# An antibody Fv against a Rhodococcus glyoxalase

The starting design is an antibody Fv that sits across strands, loops and a helical patch of a glyoxalase from the Rhodococcus erythropolis group. Every structure and binding effect here is computed, and none is measured.

Target: MAFDISALNPKQQEVVAFWQGYNVPGEWRLGATDERGATEVFMKGDGFEWSILIEPNGEMATQERRDGGEWETGIEI

Starting design: VH: QVQLQQPGSELVRPGASVKLSCKASGYTFTSLIMHWVKQRPGQGLEWIGNILVFNGLINYNEKFKRKATLTVDTSSNTAYMELSSLTSEDSAVYFCTVRQKGYWGQGTSVTVSS VL: DVVMTQTPLSLPVSLGDQASISCRSSQSVEYGEGLTLLHWYLQKPGQSPKLLIYKASDRFSGVPDRFSGSGSGTDFTLKISRVEAEDLGVYFCSQGVKQPYTFGGGTKLEIK

Computed backbone of the complex, before any changes:
């Protein structure tokens, strides 16, 4: 299945492209968008998963979990 | 402009608790992670933990899990850290920081004195 | 934990000198291909740390170009091409790749 973010605004697309640019192997999927326009994007890799919450202005935070465990705060730039 | 406002100092007694505040402005408080860092005089910086504001998700440095409790109040854009069972080892400056924005509060100097 | 080791502990200089500070990590601070979560801070007396360099080599907004960072993997360097009085203070490196996030012990840049 193709991962399609064309409906996201340019700043949000830029955040996704930034994280994709580090070539961590995994499958990306689009999550929900809330009423403020904040959108969650997921990446499932080998034994871990990211969740990236991306605001319309490009501010973002990450969460990470291992092997279906509990979510923890993720890495930041 | 990003601002993180912390009280300048707290004087507390051994065995007591103190709740430190960090009032944020100039960014979307709910969308970013707030970090807390300890600095004793003449010693390095120690990461205490962080909190992702919108869902309250917390990670602690294991060293501080029984010392610190992180909370947020989204109605006031304020992050809190409560330090419990205070001893002289807890006398330090405590910073809040939003690392993604490159901003730190000015720090709260906690003095534990009998 | 990732241990961050800075050298030297103290770096006495004359104004106008070049300064070089080393930071070494006990584990790689790389995430994926090319994301280096190694940061440099300057702390002046009575102040909070100020971000200088992030991702090993990127200058934070407003940081003069006399500051440069380099390195990869576990071995990193901060250079100041011409030290000015406002550059004096304690420099810390930090890793943001693995919690608990950790800092180097600091390098005090001071006048001879």
């Amino acid at each position: 299945m193709a991962f399609d973010i064309s409906a996201l605004n340019p700043k949000q697309q830029e955040v996704v492209a930034f994280w994709q640019g580090y070539n961590v192997p995994g499958e990306w999927r689009l999550g929900a968008t809330d009423e403020r326009g904040a959108t969650e994007v997921f990446m499932k890799g080998d034994g871990f998963e990211w969740s990236i919450l991306i605001e319309p202005n490009g501010e973002m935070a990450t969460q990470e979990r291992r092997d279906g465990g509990e979510w923890e705060t993720g890495i930041e730039i | 402009q990003v601002q993180l406002q912390q009280p300048g100092s707290e004087l507390v007694r051994p065995g007591a608790s103190v709740k430190l505040s960090c009032k944020a402005s100039g960014y979307t408080f709910t969308s970013l992670i707030m970090h807390w860092v300890k600095q004793r005089p003449g010693q390095g910086l120690e990461w205490i933990g962080n909190i992702l504001v919108f869902n309250g998700l917390i990670n602690y440095n294991e060293k501080f899990k029984r010392k610190a409790t992180l909370t947020v109040d989204t109605s006031s854009n304020t992050a809190y850290m409560e330090l419990s069972s205070l001893t002289s080892e807890d006398s330090a400056v405590y910073f809040c920081t939003v690392r993604q924005k490159g901003y730190w509060g000015q720090g709260t100097s906690v003095t534990v004195s009998s | 934990d990732v241990v961050m080791t800075q050298t030297p502990l103290s770096l006495p200089v004359s104004l106008g000198d070049q300064a070089s500070i080393s930071c070494r990590s006990s584990q790689s601070v790389e995430y994926g291909e090319g994301l280096t979560l190694l940061h440099w801070y300057l702390q002046k007396p009575g102040q909070s740390p100020k971000l200088l360099i992030y991702k090993a080599s990127d200058r934070f907004s407003g940081v003069p170009d006399r500051f440069s960072g380099s390195g990869s993997g576990t071995d990193f360097t901060l250079k100041i091409s011409r030290v000015e009085a406002e550059d004096l203070g304690v420099y810390f490196c930090s890793q943001g790749v693995k919690q608990p996030y950790t800092f180097g012990g600091g390098t005090k840049l001071e006048i001879k």

Binder residues are marked heavy or light, and numbering is sequential along each chain. CDR-H1 meets target E55, E59 and E76, CDR-H2 covers target L53, Q63 and W71 to T73, and CDR-H3 reaches target E59 and M60. CDR-L1 lies against a largely hydrophobic patch that includes target W19, Y22, V24, W50 and I75, while CDR-L3 hydrogen bonds to target T73 and G74. Each design is made from, and compared with, the best so far, called the reference.

1. What does heavy I33V + light E33V do? The design ranks about the same, so the start remains the reference. Heavy V33 keeps its contact with target E76 but no longer reaches A61. Light V33 gives up the glutamate's hydrogen bonds to target N23 and the Y22 backbone. New hydrogen bonds, from heavy N59 to target T73 and light Y31 to target E64, may offset these losses.

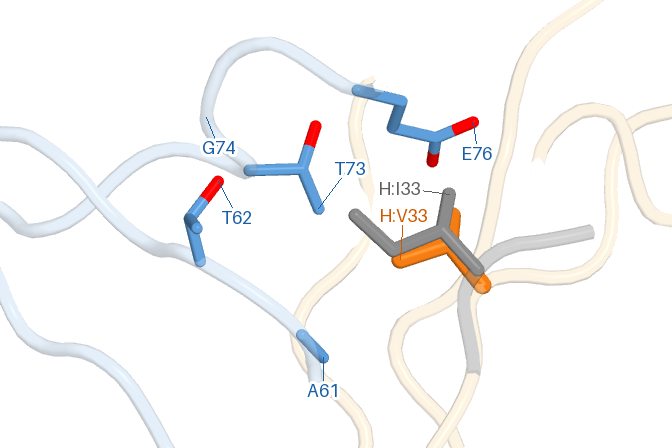
Heavy I33V near target A61, T73 and E76, with the old side chain gray, the new one orange and target residues blue. The close-ups each come from a single predicted structure, whose polar contacts are dashed; only those that persist from model to model count as bonds in the text.

2. How does heavy H35K fare? It ranks worse and is dropped. The histidine rests against target E76 and hydrogen bonds to it, whereas the lysine design cannot be placed reliably. Although lysine complements a glutamate in charge, this site may depend on the compact ring and its hydrogen bond geometry.

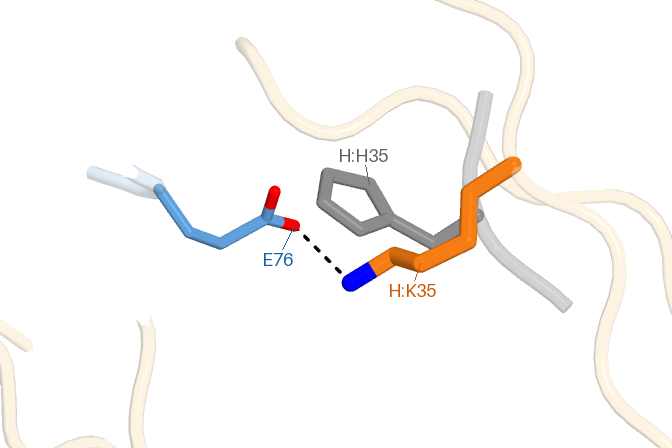
Heavy H35K beside target E76.

3. What follows from light E33L + light G96L? This design is expected to be a much weaker binder, and neither mutation is kept. In the reference, light E33 hydrogen bonds to target Y22 and N23, and light G96 grazes target I75. The new pose is uncertain. Leucine may not fit in the glycine's space, but the pair does not isolate that effect.

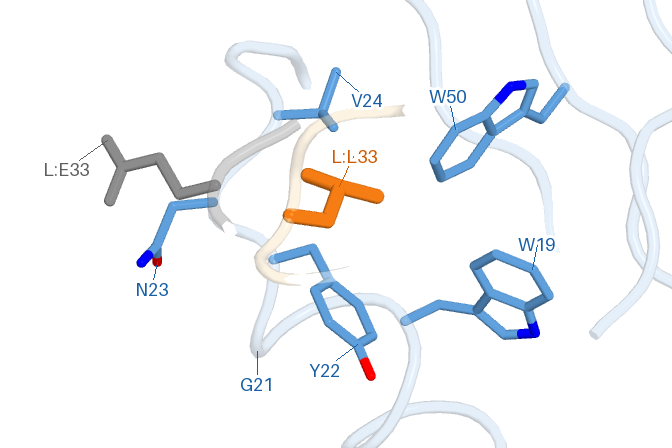
Light E33L, laid onto the earlier design's pose, near target Y22, N23 and V24.

4. Where does heavy L52T + light L35M rank? Far lower, leaving the reference unchanged. The original heavy L52 lies against target Q63, and light L35 against target W19 and Y22. A shorter threonine and a more flexible methionine could each loosen that packing, though without a dependable pose the cause stays open.

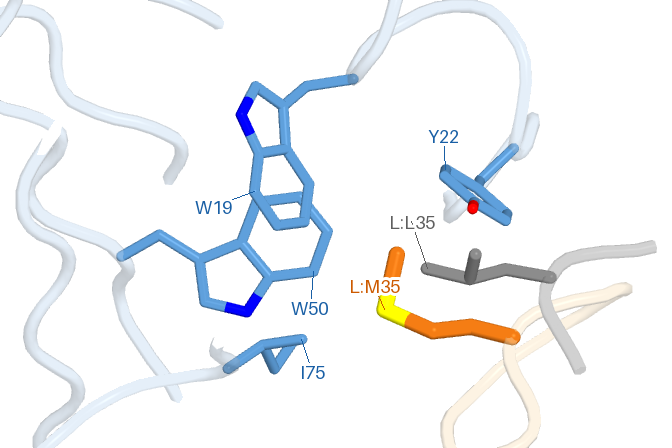
Light L35M among target W19, Y22, W50 and I75.

5. What happens with light G32L? The design ranks far higher and becomes the reference. Glycine only brushes target Y22 and V24, while leucine packs against both and against target W50. Covering this hydrophobic surface probably outweighs the accompanying losses, which include the packing of light Y31 on target W50 and the backbone hydrogen bond between light E33 and target Y22.

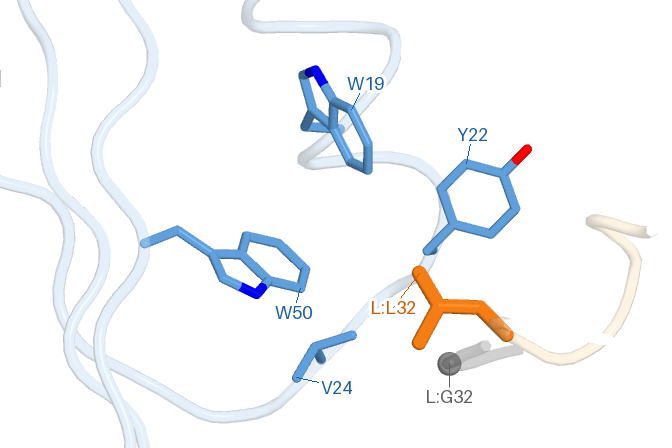
Light G32L with target W19, Y22, V24 and W50.

6. How does light L35W compare? It ranks far worse and is set aside. In the reference, the leucine touches target Y22 and I77. Tryptophan keeps both and adds target F18, W19 and I75, so the contacts alone do not explain the drop. The large ring may fit only at the cost of strain.

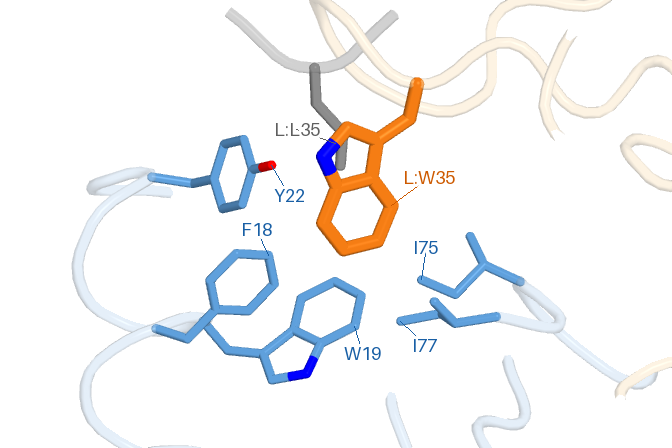
Light L35W amid target F18, W19, Y22, I75 and I77.

7. What is the effect of heavy N59Y? A much weaker binder is expected, so asparagine stays. It lies against target E72 and hydrogen bonds to both the backbone and side chain of target T73. The tyrosine design has no trustworthy pose, but a bulky ring seems unlikely to reproduce the small amide's close polar fit.

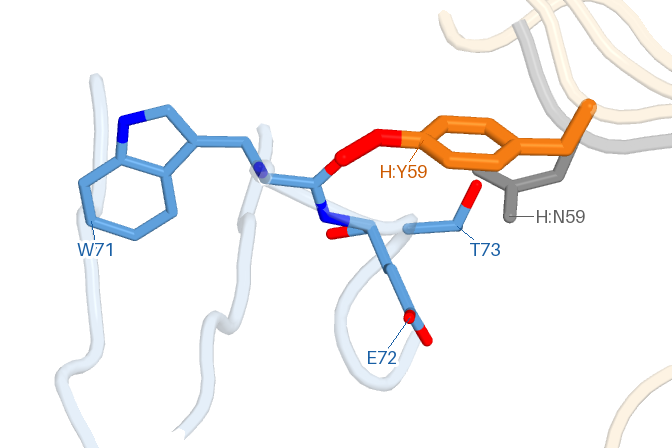
Heavy N59Y next to target W71, E72 and T73.

8. What does heavy L32N bring? It ranks better and joins light G32L in the reference. The leucine at heavy 32 has no lasting contact with the target, while asparagine hydrogen bonds to target E59. An amide donor is plausibly a better neighbor for that carboxylate than a hydrocarbon side chain.

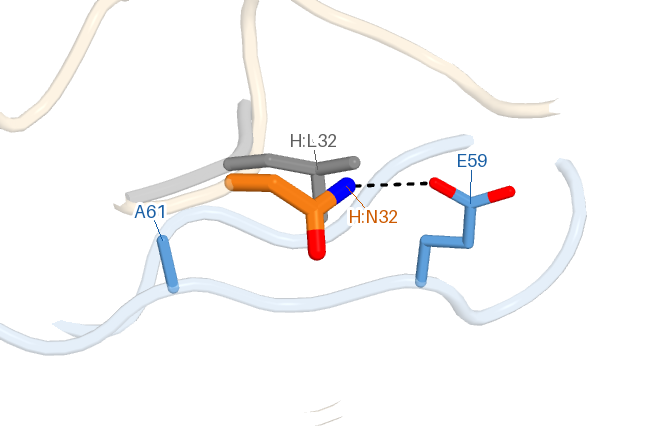
Heavy L32N near target E59 and A61.

9. Where does light Y101L land? It ranks lower and is not carried forward. The tyrosine skims target G74 and I75, while leucine makes no consistent contact, and heavy Q100 also loses its packing against target E76. The ring may help support neighboring loops, a role its faint target contacts would not reveal.

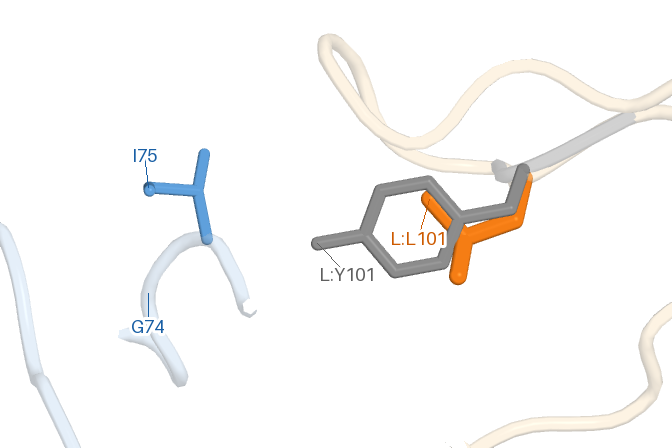
Light Y101L beside target G74 and I75.

10. How does the design respond to light L35A? It ranks worse, and leucine is retained. Alanine still touches target Y22 but no longer reaches target I77. Light L37 picks up a contact with that isoleucine, while heavy Q100 loses its hydrogen bond to the target M60 backbone. A methyl group appears too short to span the site as leucine does.

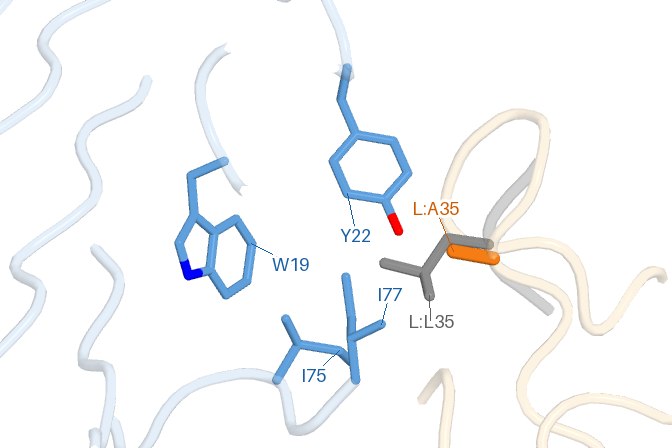
Light L35A with target W19, Y22, I75 and I77.

11. What comes of heavy T30R + light Q99K? The pair ranks higher, and both enter the reference. Heavy R30 trades threonine's hydrogen bond to target R36 for packing against it, despite their like charges, and forms a salt bridge with target E55. Light K99 keeps the hydrogen bond to the target T73 backbone, replaces the side-chain bond with packing, and forms a salt bridge with target E72. Charge pairing probably helps on this acidic surface, but neither mutation can be credited alone.

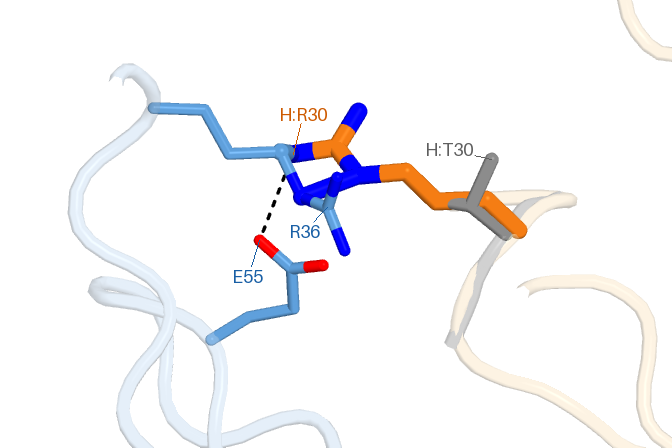
Heavy T30R alongside target R36 and E55.

12. What does light L35K do? The design ranks far lower and is discarded. Lysine keeps leucine's contact with target Y22 but loses target I77. Unlike the positive charges just added, this one forms no salt bridge, and its hydrophobic surroundings probably make it costly to accommodate.

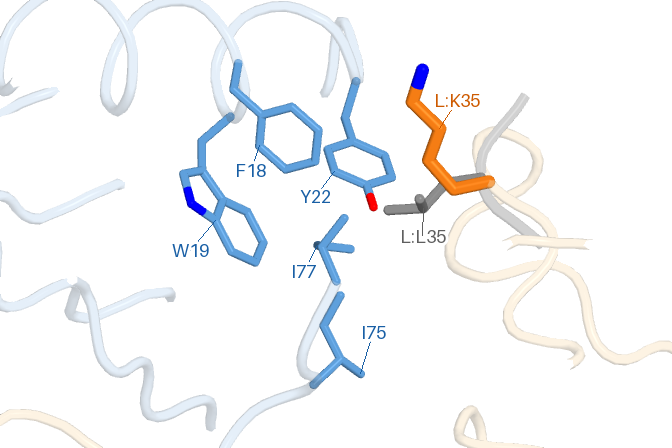
Light L35K among target F18, W19, Y22, I75 and I77.

13. How does heavy Q100N + light E33P turn out? The ranking is essentially unchanged, and the reference stands. Heavy N100 loses glutamine's hydrogen bond to the target M60 backbone, but packs against and hydrogen bonds to target E76 and I77, perhaps an even exchange. Light 33 only grazes target Y22, whether it holds glutamate or proline.

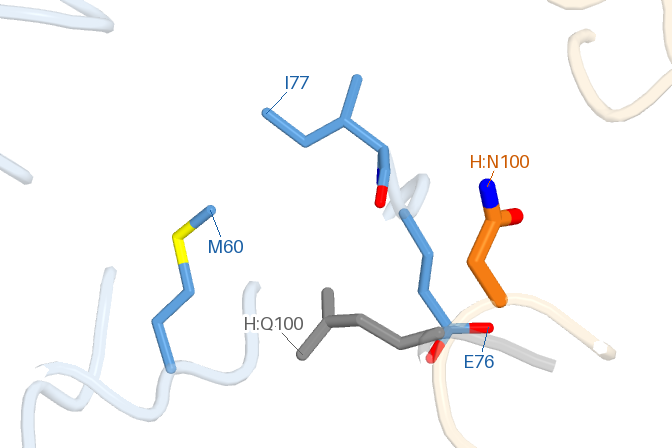
Heavy Q100N near target M60, E76 and I77.

14. What is the result of heavy K101S? It ranks about level with the reference and is not adopted. Serine loses the lysine's packing and salt bridge with target E59, while heavy Q100 shifts its hydrogen bond from the backbone of target M60 to that of I77, where it also packs. That shift may compensate, or the salt bridge may add little when target E59 already has other partners.

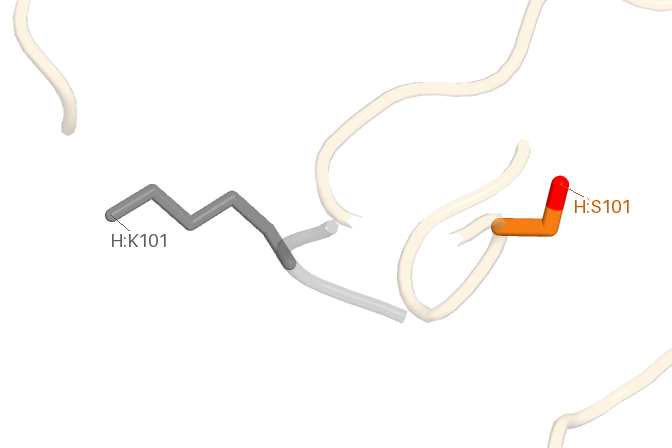
Heavy K101S, with the old binder laid onto the new pose and no target residue close enough to draw.

15. How does heavy Y27N + light L35W fare? It is expected to be a weaker binder, and the reference holds. Heavy 27 makes only marginal contact with target E59 before and after. Tryptophan adds target F18 and W19 to the leucine's contacts. Meanwhile, heavy S31 moves its hydrogen bond from target E55 to E59, and heavy N32 loses its own to target E59. The result agrees with design 6, though the two mutations' shares cannot be separated.

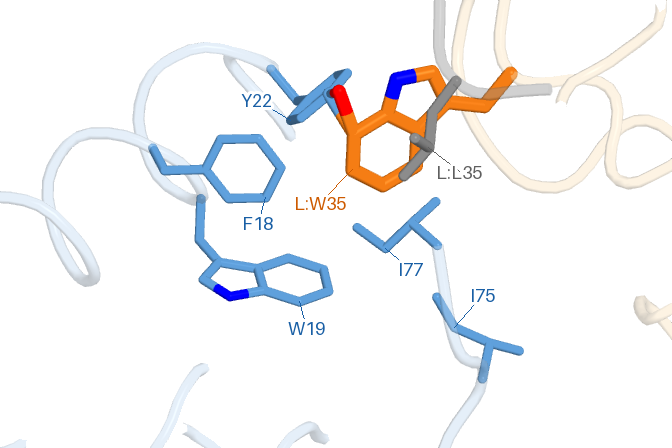
Light L35W beside target F18, W19, Y22, I75 and I77.

The best overall is design 11, which carries heavy T30R + heavy L32N + light G32L + light Q99K. It ranks far better than the start, and its interface is predicted with confidence.

Final design: VH: QVQLQQPGSELVRPGASVKLSCKASGYTFRSNIMHWVKQRPGQGLEWIGNILVFNGLINYNEKFKRKATLTVDTSSNTAYMELSSLTSEDSAVYFCTVRQKGYWGQGTSVTVSS VL: DVVMTQTPLSLPVSLGDQASISCRSSQSVEYLEGLTLLHWYLQKPGQSPKLLIYKASDRFSGVPDRFSGSGSGTDFTLKISRVEAEDLGVYFCSQGVKKPYTFGGGTKLEIK

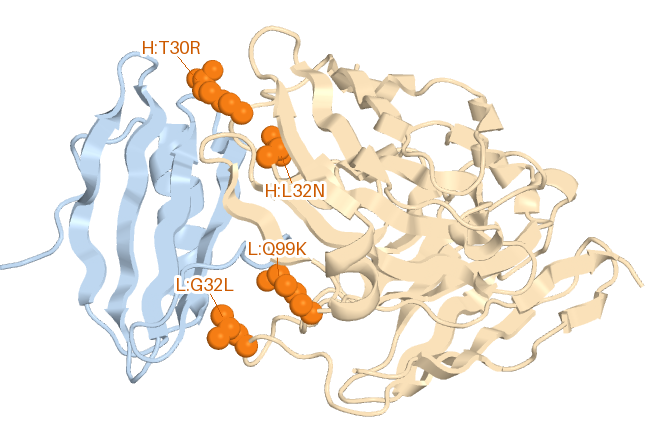
The whole final complex, with the target pale blue, the binder pale orange and side chains that differ from the start as orange spheres.

On the target's hydrophobic patch, the predictions favor medium-sized nonpolar side chains: leucine at light 32 against target Y22, V24 and W50, and leucine at light 35 spanning target Y22 and I77. Alanine, tryptophan and lysine each rank lower at light 35, which suggests that both size and polarity matter there.

On the acidic surface, they favor hydrogen bond donors and well-placed positive charges: asparagine at heavy 32 for target E59, histidine at heavy 35 for target E76, and asparagine at heavy 59 for target E72 and T73. Arginine at heavy 30 and lysine at light 99, tested only together, pair with target E55 and E72. Tyrosine is also preferred to leucine at light 101, while heavy 33, 100 and 101 and light 33 appear to tolerate some change.

The predictions disfavor lysine at heavy 35, tyrosine at heavy 59, and the pairs light E33L + light G96L and heavy L52T + light L35M. Neither extra contacts nor an opposite charge is enough to raise predicted binding: the side chain apparently has to fit its site as well.